Client: How does a nanobody grip a surface where hydrophobic and hydroxyl-bearing strand residues adjoin a loop containing glutamates and prolines? My target is a DUF22 domain-containing protein from Methanococcales.

Target sequence: MFKIVGRIKEIEEELKENKYPGKIKLEVLGKKECIIADEDAEFKAGEVKAIKIKKIELLPYTISIISAYAKHSIGTTLSIGEETPMPYGSKRIGEYAIFAAVKDGIVKKGDVIGNLLLLHGKE

Starting nanobody: QLQLVESGGGLVQAGGSLRLSCTASGSTQDEGWFRQGPGKEREFVAVIKVFKGSTYYVDSVKGRFTISRDNAKNTLYLQMNSLKSEDTAVYYCAAKSLLNPNLMYWGKGTRVTVSS

Consultant: It has to cover nonpolar patches while giving partners to the polar groups it buries. The structures and binding effects here all come from a model, with nothing measured. Numbering is sequential along each chain, not by an antibody scheme, and mutations are always in the binder.

Client: What does the first trial, p.Leu99Ile + p.Pro101His, do?

Consultant: It is predicted to bind more tightly and becomes the current lead. Pro101 only grazes target Ser79 and Ile80, whereas His101 hydrogen-bonds to target Ser64 and Ser79 and rests against Ile66 and Ile80. Leu99 skims target Leu78, and Ile99 makes no lasting contact. Binder Phe44 also gains contact with target Thr84. Histidine looks like the contributor, but this trial cannot separate the mutations.

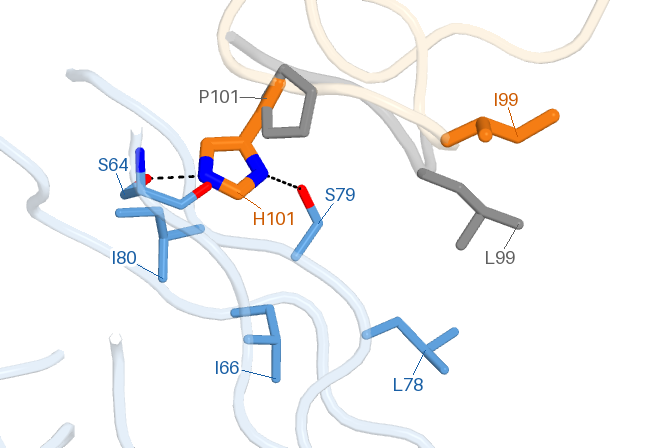
The p.Leu99Ile + p.Pro101His sites, with old side chains gray, new ones orange, and target Ser64, Ile66, Leu78, Ser79 and Ile80 blue. Only one of the repeated predictions is pictured each time, with dashes for its possible hydrogen bonds; a bond that most other predictions lack is treated as absent in the text.

Client: And p.His101Gly?

Consultant: It is predicted to impair binding, so His101 stays. Glycine has no side chain to replace the ring's hydrogen bonds and packing, though its modelled placement is too uncertain to confirm that explanation.

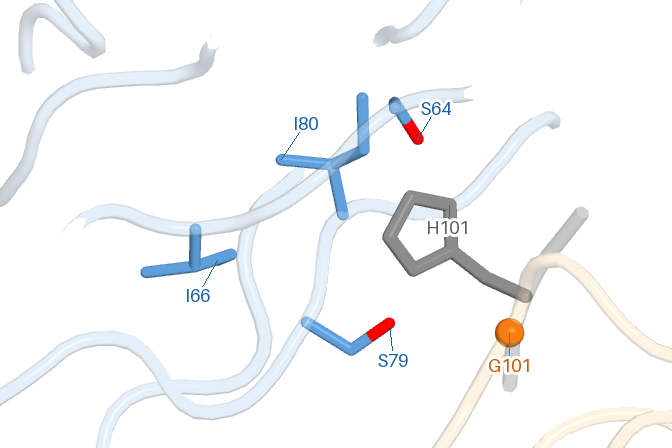
The p.His101Gly site with target Ser64, Ile66, Ser79 and Ile80.

Client: How does p.Lys49His fare?

Consultant: This variant is predicted to bind far more tightly and takes over as the current lead. Both residues hydrogen-bond to the backbone of target Glu82 and Glu83 and lie against Glu83 and Tyr96. Lysine's salt bridge to Glu83 disappears, so the contacts don't explain the gain. Possibly histidine, which is mostly neutral, costs less to bury.

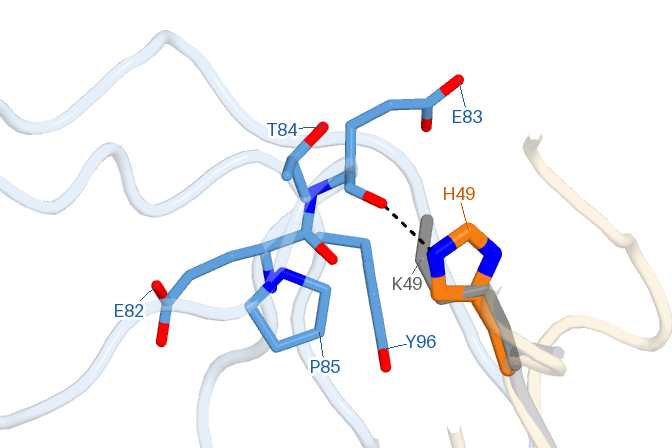
The p.Lys49His site with target Glu82, Glu83 and Tyr96.

Client: What about p.His101Ser?

Consultant: It is predicted to bind more weakly and is dropped. Serine hydrogen-bonds to target Ser79 and the Ile80 backbone, while binder Asn102 picks up target Ser64. Histidine's packing against target Ile66 and Ile80 is gone, suggesting that hydrogen bonds alone don't replace the ring.

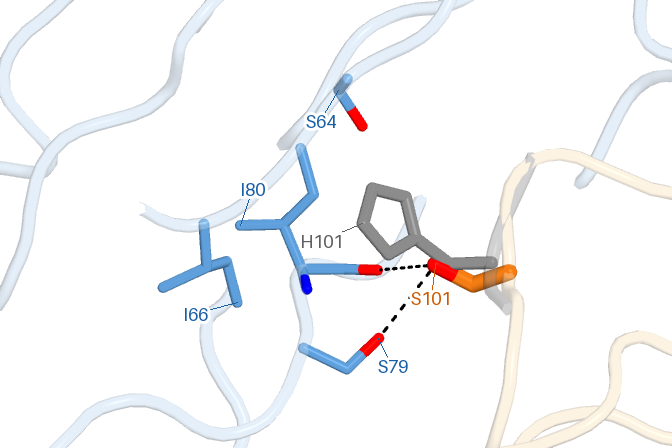
The p.His101Ser site with target Ser64, Ile66, Ser79 and Ile80.

Client: And the combination p.Lys52Leu + p.His101Ser?

Consultant: That is predicted to impair binding greatly. Serine behaves as before, and Leu52 touches target Ala50 and Tyr96 just as lysine does. The drop exceeds serine's alone, implicating leucine, although the contacts don't show why. Losing positive charge near the acidic loop may matter.

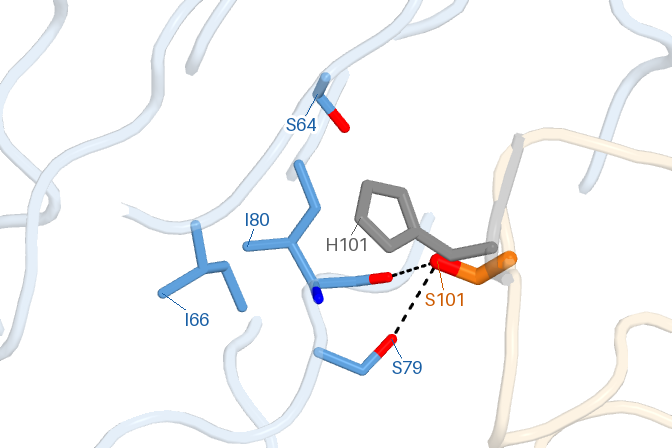
The p.His101Ser part of this pair, with target Ser64, Ile66, Ser79 and Ile80.

Client: What happens with p.Tyr56Lys?

Consultant: It is predicted to improve binding and joins the current lead. Lysine keeps tyrosine's contact with target Glu83 and adds a hydrogen bond to target Thr84. A flexible, positive donor plausibly suits this acidic loop.

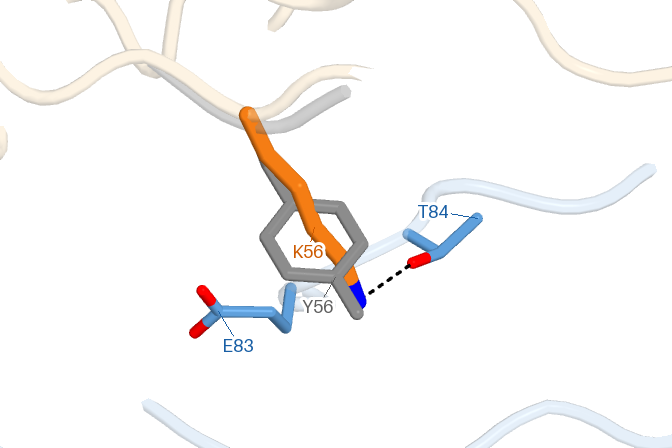
The p.Tyr56Lys site with target Glu83 and Thr84.

Client: How about p.Asp30Asn + p.Val47Ala?

Consultant: The variant is predicted to bind far more weakly. Both positions still touch target Pro85, but Asn30 trades aspartate's hydrogen bond to target Tyr96 for bonds to the Glu82 and Glu83 backbone. Binder His49 loses target Glu83, and binder Phe34 loses target Met86. Either mutation could be responsible.

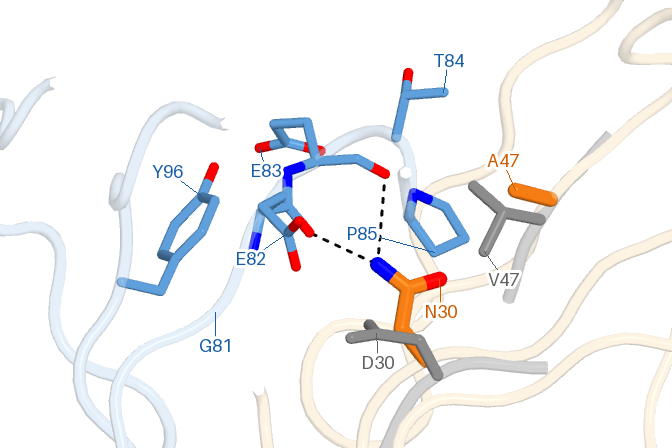
The p.Asp30Asn + p.Val47Ala sites with target Glu82, Glu83, Pro85 and Tyr96.

Client: What does p.Phe51Trp do?

Consultant: It is predicted to leave binding about the same, so Phe51 stays. Either ring sits against target Val48 and Ile98, with the same backbone hydrogen bond to target Ala50. The extra bulk seems tolerated but unrewarded.

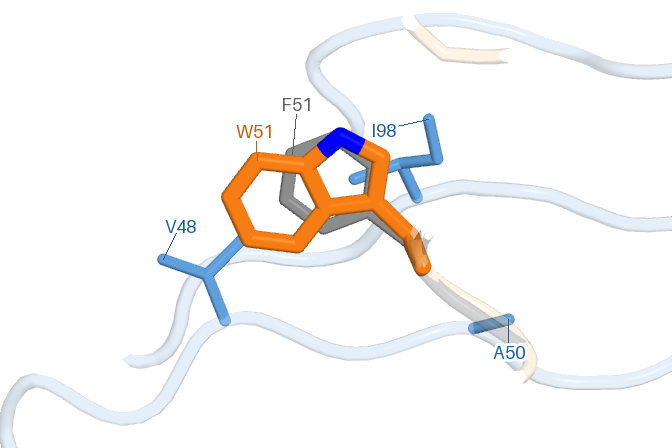
The p.Phe51Trp site with target Val48, Ala50 and Ile98.

Client: And p.Asp30Leu + p.Phe51Ser?

Consultant: Together they are predicted to impair binding severely. Neither new residue can be placed reliably. Leucine cannot make aspartate's hydrogen bond to target Tyr96, and serine lacks a ring to cover target Val48 and Ile98, but these reasons are inferred from the old contacts.

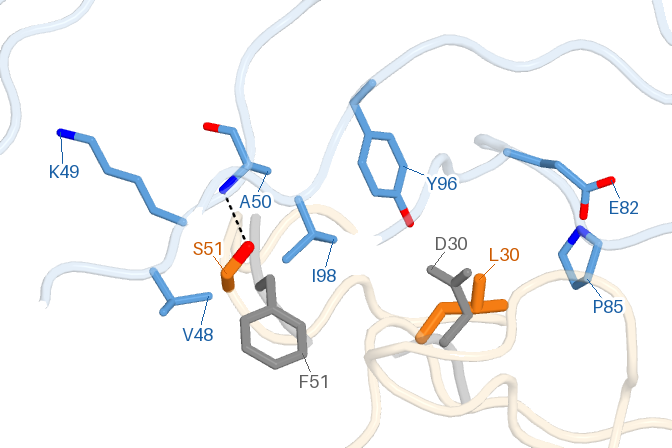
The p.Asp30Leu + p.Phe51Ser sites with target Val48, Pro85, Tyr96 and Ile98.

Client: What about p.Asp30Pro?

Consultant: This design is predicted to bind far more weakly. Aspartate's contacts with target Pro85 and Tyr96 vanish, and neighboring binder Gln29 loses target Ser79, Ile80 and Ile98. Proline's constrained backbone may reshape this binder loop.

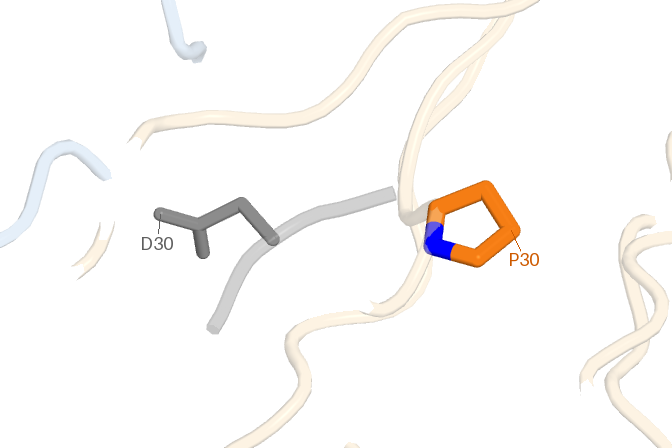
The p.Asp30Pro site, with the old binder laid onto the new pose.

Client: How does p.Met104Asp turn out?

Consultant: It is predicted to impair binding greatly. Methionine lies across target Pro85, Met86 and Pro87. Aspartate keeps only Pro87 of these, adding a hydrogen bond to the target's Tyr88 backbone, and binder Asn102 loses its bond to target Arg92. A short, charged group probably suits this nonpolar stretch poorly.

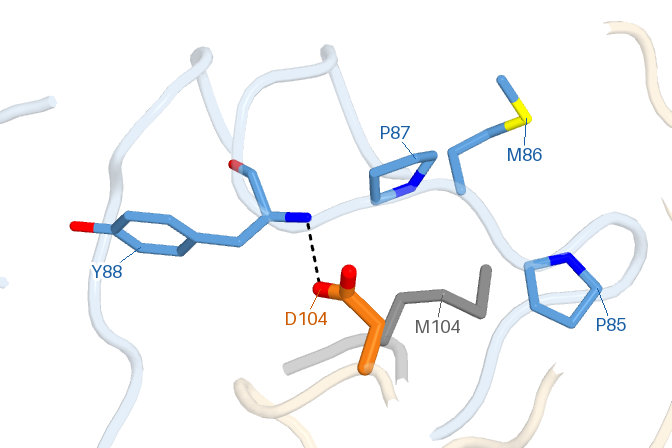
The p.Met104Asp site with target Pro85, Met86, Pro87 and Tyr88.

Client: And p.Val47Met + p.His101Thr?

Consultant: That variant is predicted to bind much more weakly. Met47 touches target Pro85 as valine does, but Thr101 merely brushes the target where histidine bonds to Ser64 and Ser79. Binder Phe34 and Phe44 also lose their hold on the target loop. Each mutation's share is unresolved.

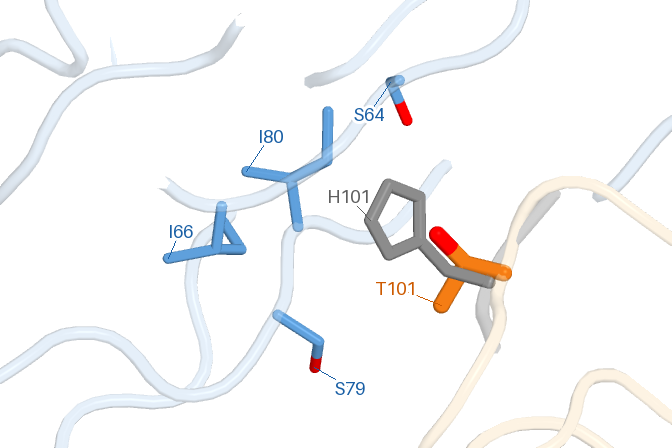
The p.His101Thr part of this pair, with target Ser64, Ile66, Ser79 and Ile80.

Client: What comes of p.Lys96Arg?

Consultant: It is predicted to impair binding. Arginine keeps the salt bridge to target Glu82 and the hydrogen bond to the Met86 backbone, and remains near the like-charged target Arg92. However, packing against target Pro85 goes, as does the bond from binder His101 to target Ser79. Shape appears to matter alongside charge.

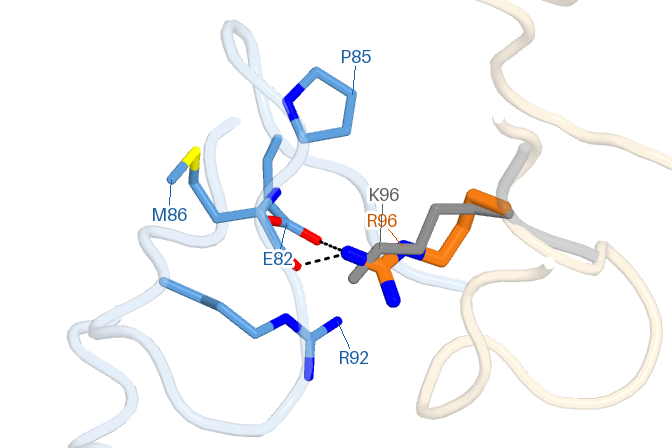
The p.Lys96Arg site with target Glu82, Pro85, Met86 and Arg92.

Client: And p.Gln29Leu?

Consultant: The leucine variant is predicted to bind more weakly. It keeps contact with target Ile98 and adds Tyr96, but gives up glutamine's hydrogen bonds to target Ser79 and the Ile80 backbone. Binder Phe51 also loses target Val48 and Ala50. A new backbone bond from binder Leu98 to target Ser79 apparently doesn't compensate.

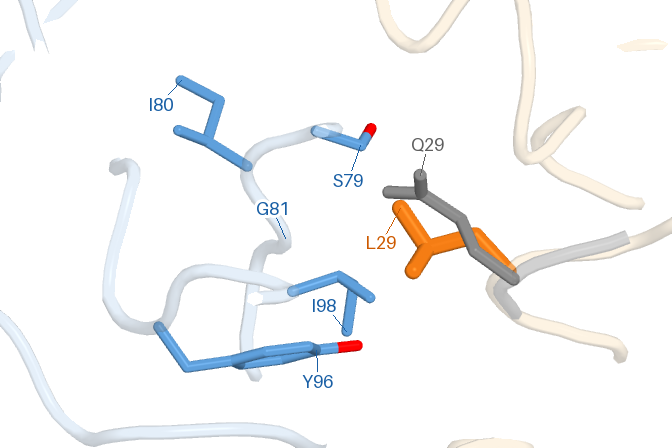
The p.Gln29Leu site with target Ser79, Ile80, Tyr96 and Ile98.

Client: What about p.Lys52Val + p.Lys96Gln?

Consultant: This pair is predicted to impair binding sharply. Val52 still touches target Tyr96 but loses Ala50 and the salt bridge that Lys52 makes with target Glu83 in the current lead. Gln96 reduces the salt bridge with target Glu82 to a hydrogen bond and loses Pro85 and Met86. Lost charge pairing is a likely cause, though neither mutation is isolated.

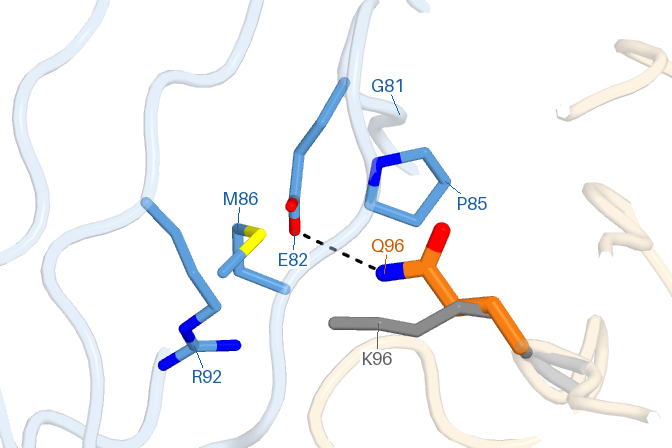
The p.Lys96Gln part of this pair, with target Glu82, Pro85, Met86 and Arg92.

Client: How does p.Gln29Met + p.Asp30Tyr compare?

Consultant: It is predicted to bind far more weakly. Met29 rests against target Ser79 and Ile98 without glutamine's hydrogen bonds. Tyr30 spreads over target Gly81, Glu82, Pro85 and Tyr96, bonding to the Glu82 backbone instead of Tyr96. Broader packing seems a poor substitute for the original polar contacts.

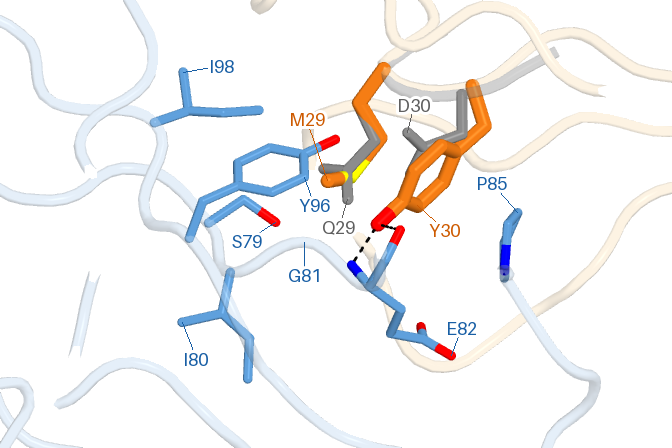
The p.Gln29Met + p.Asp30Tyr sites with target Ser79, Glu82, Pro85, Tyr96 and Ile98.

Client: And p.Asp30His + p.Lys96Arg?

Consultant: The combination is predicted to impair binding greatly. His30 keeps target Pro85 but loses the hydrogen bond to target Tyr96, while Arg96 again loses Pro85. Arginine alone costs less, which suggests that replacing Asp30 adds to the penalty.

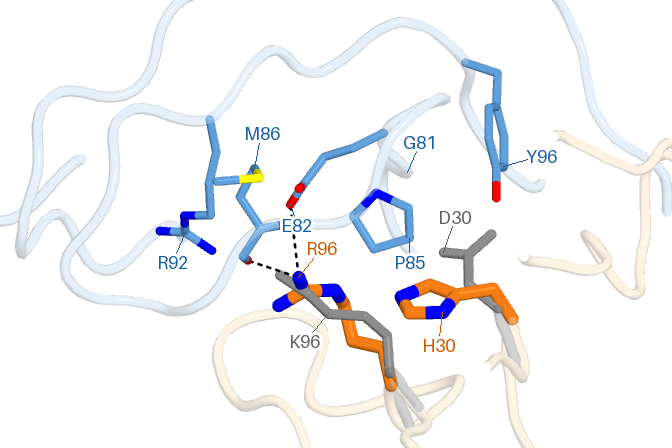
The p.Asp30His + p.Lys96Arg sites with target Glu82, Pro85, Met86 and Tyr96.

Client: Which design ranks highest overall?

Consultant: The one carrying p.Lys49His + p.Tyr56Lys + p.Leu99Ile + p.Pro101His. It is predicted to bind far more tightly than the start, with a confidently modelled interface.

Its sequence: QLQLVESGGGLVQAGGSLRLSCTASGSTQDEGWFRQGPGKEREFVAVIHVFKGSTKYVDSVKGRFTISRDNAKNTLYLQMNSLKSEDTAVYYCAAKSLINHNLMYWGKGTRVTVSS

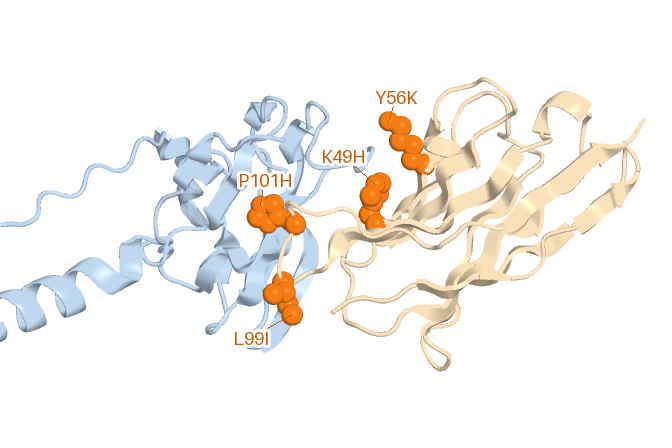
The whole final complex, target pale blue and binder pale orange, with side chains that differ from the start as orange spheres.

Client: So what does this target want from a binder?

Consultant: Around the target's Glu82 to Thr84 stretch, the predictions favor histidine at binder position 49 and lysines at 52, 56 and 96. Along the strands, they favor binder residues that both pack and hydrogen-bond: His101 at target Ser64 and Ser79, Gln29 at target Ser79 and Ile80, and Asp30 at target Tyr96. For the nonpolar patches, they favor an aromatic ring at binder position 51 and methionine at 104.

They argue against shrinking binder His101, replacing Asp30, making position 29 nonpolar, putting aspartate at 104, or swapping Lys96 even for arginine. Adding hydrophobic contact at the expense of a well-placed hydrogen bond is expected to be a poor trade here.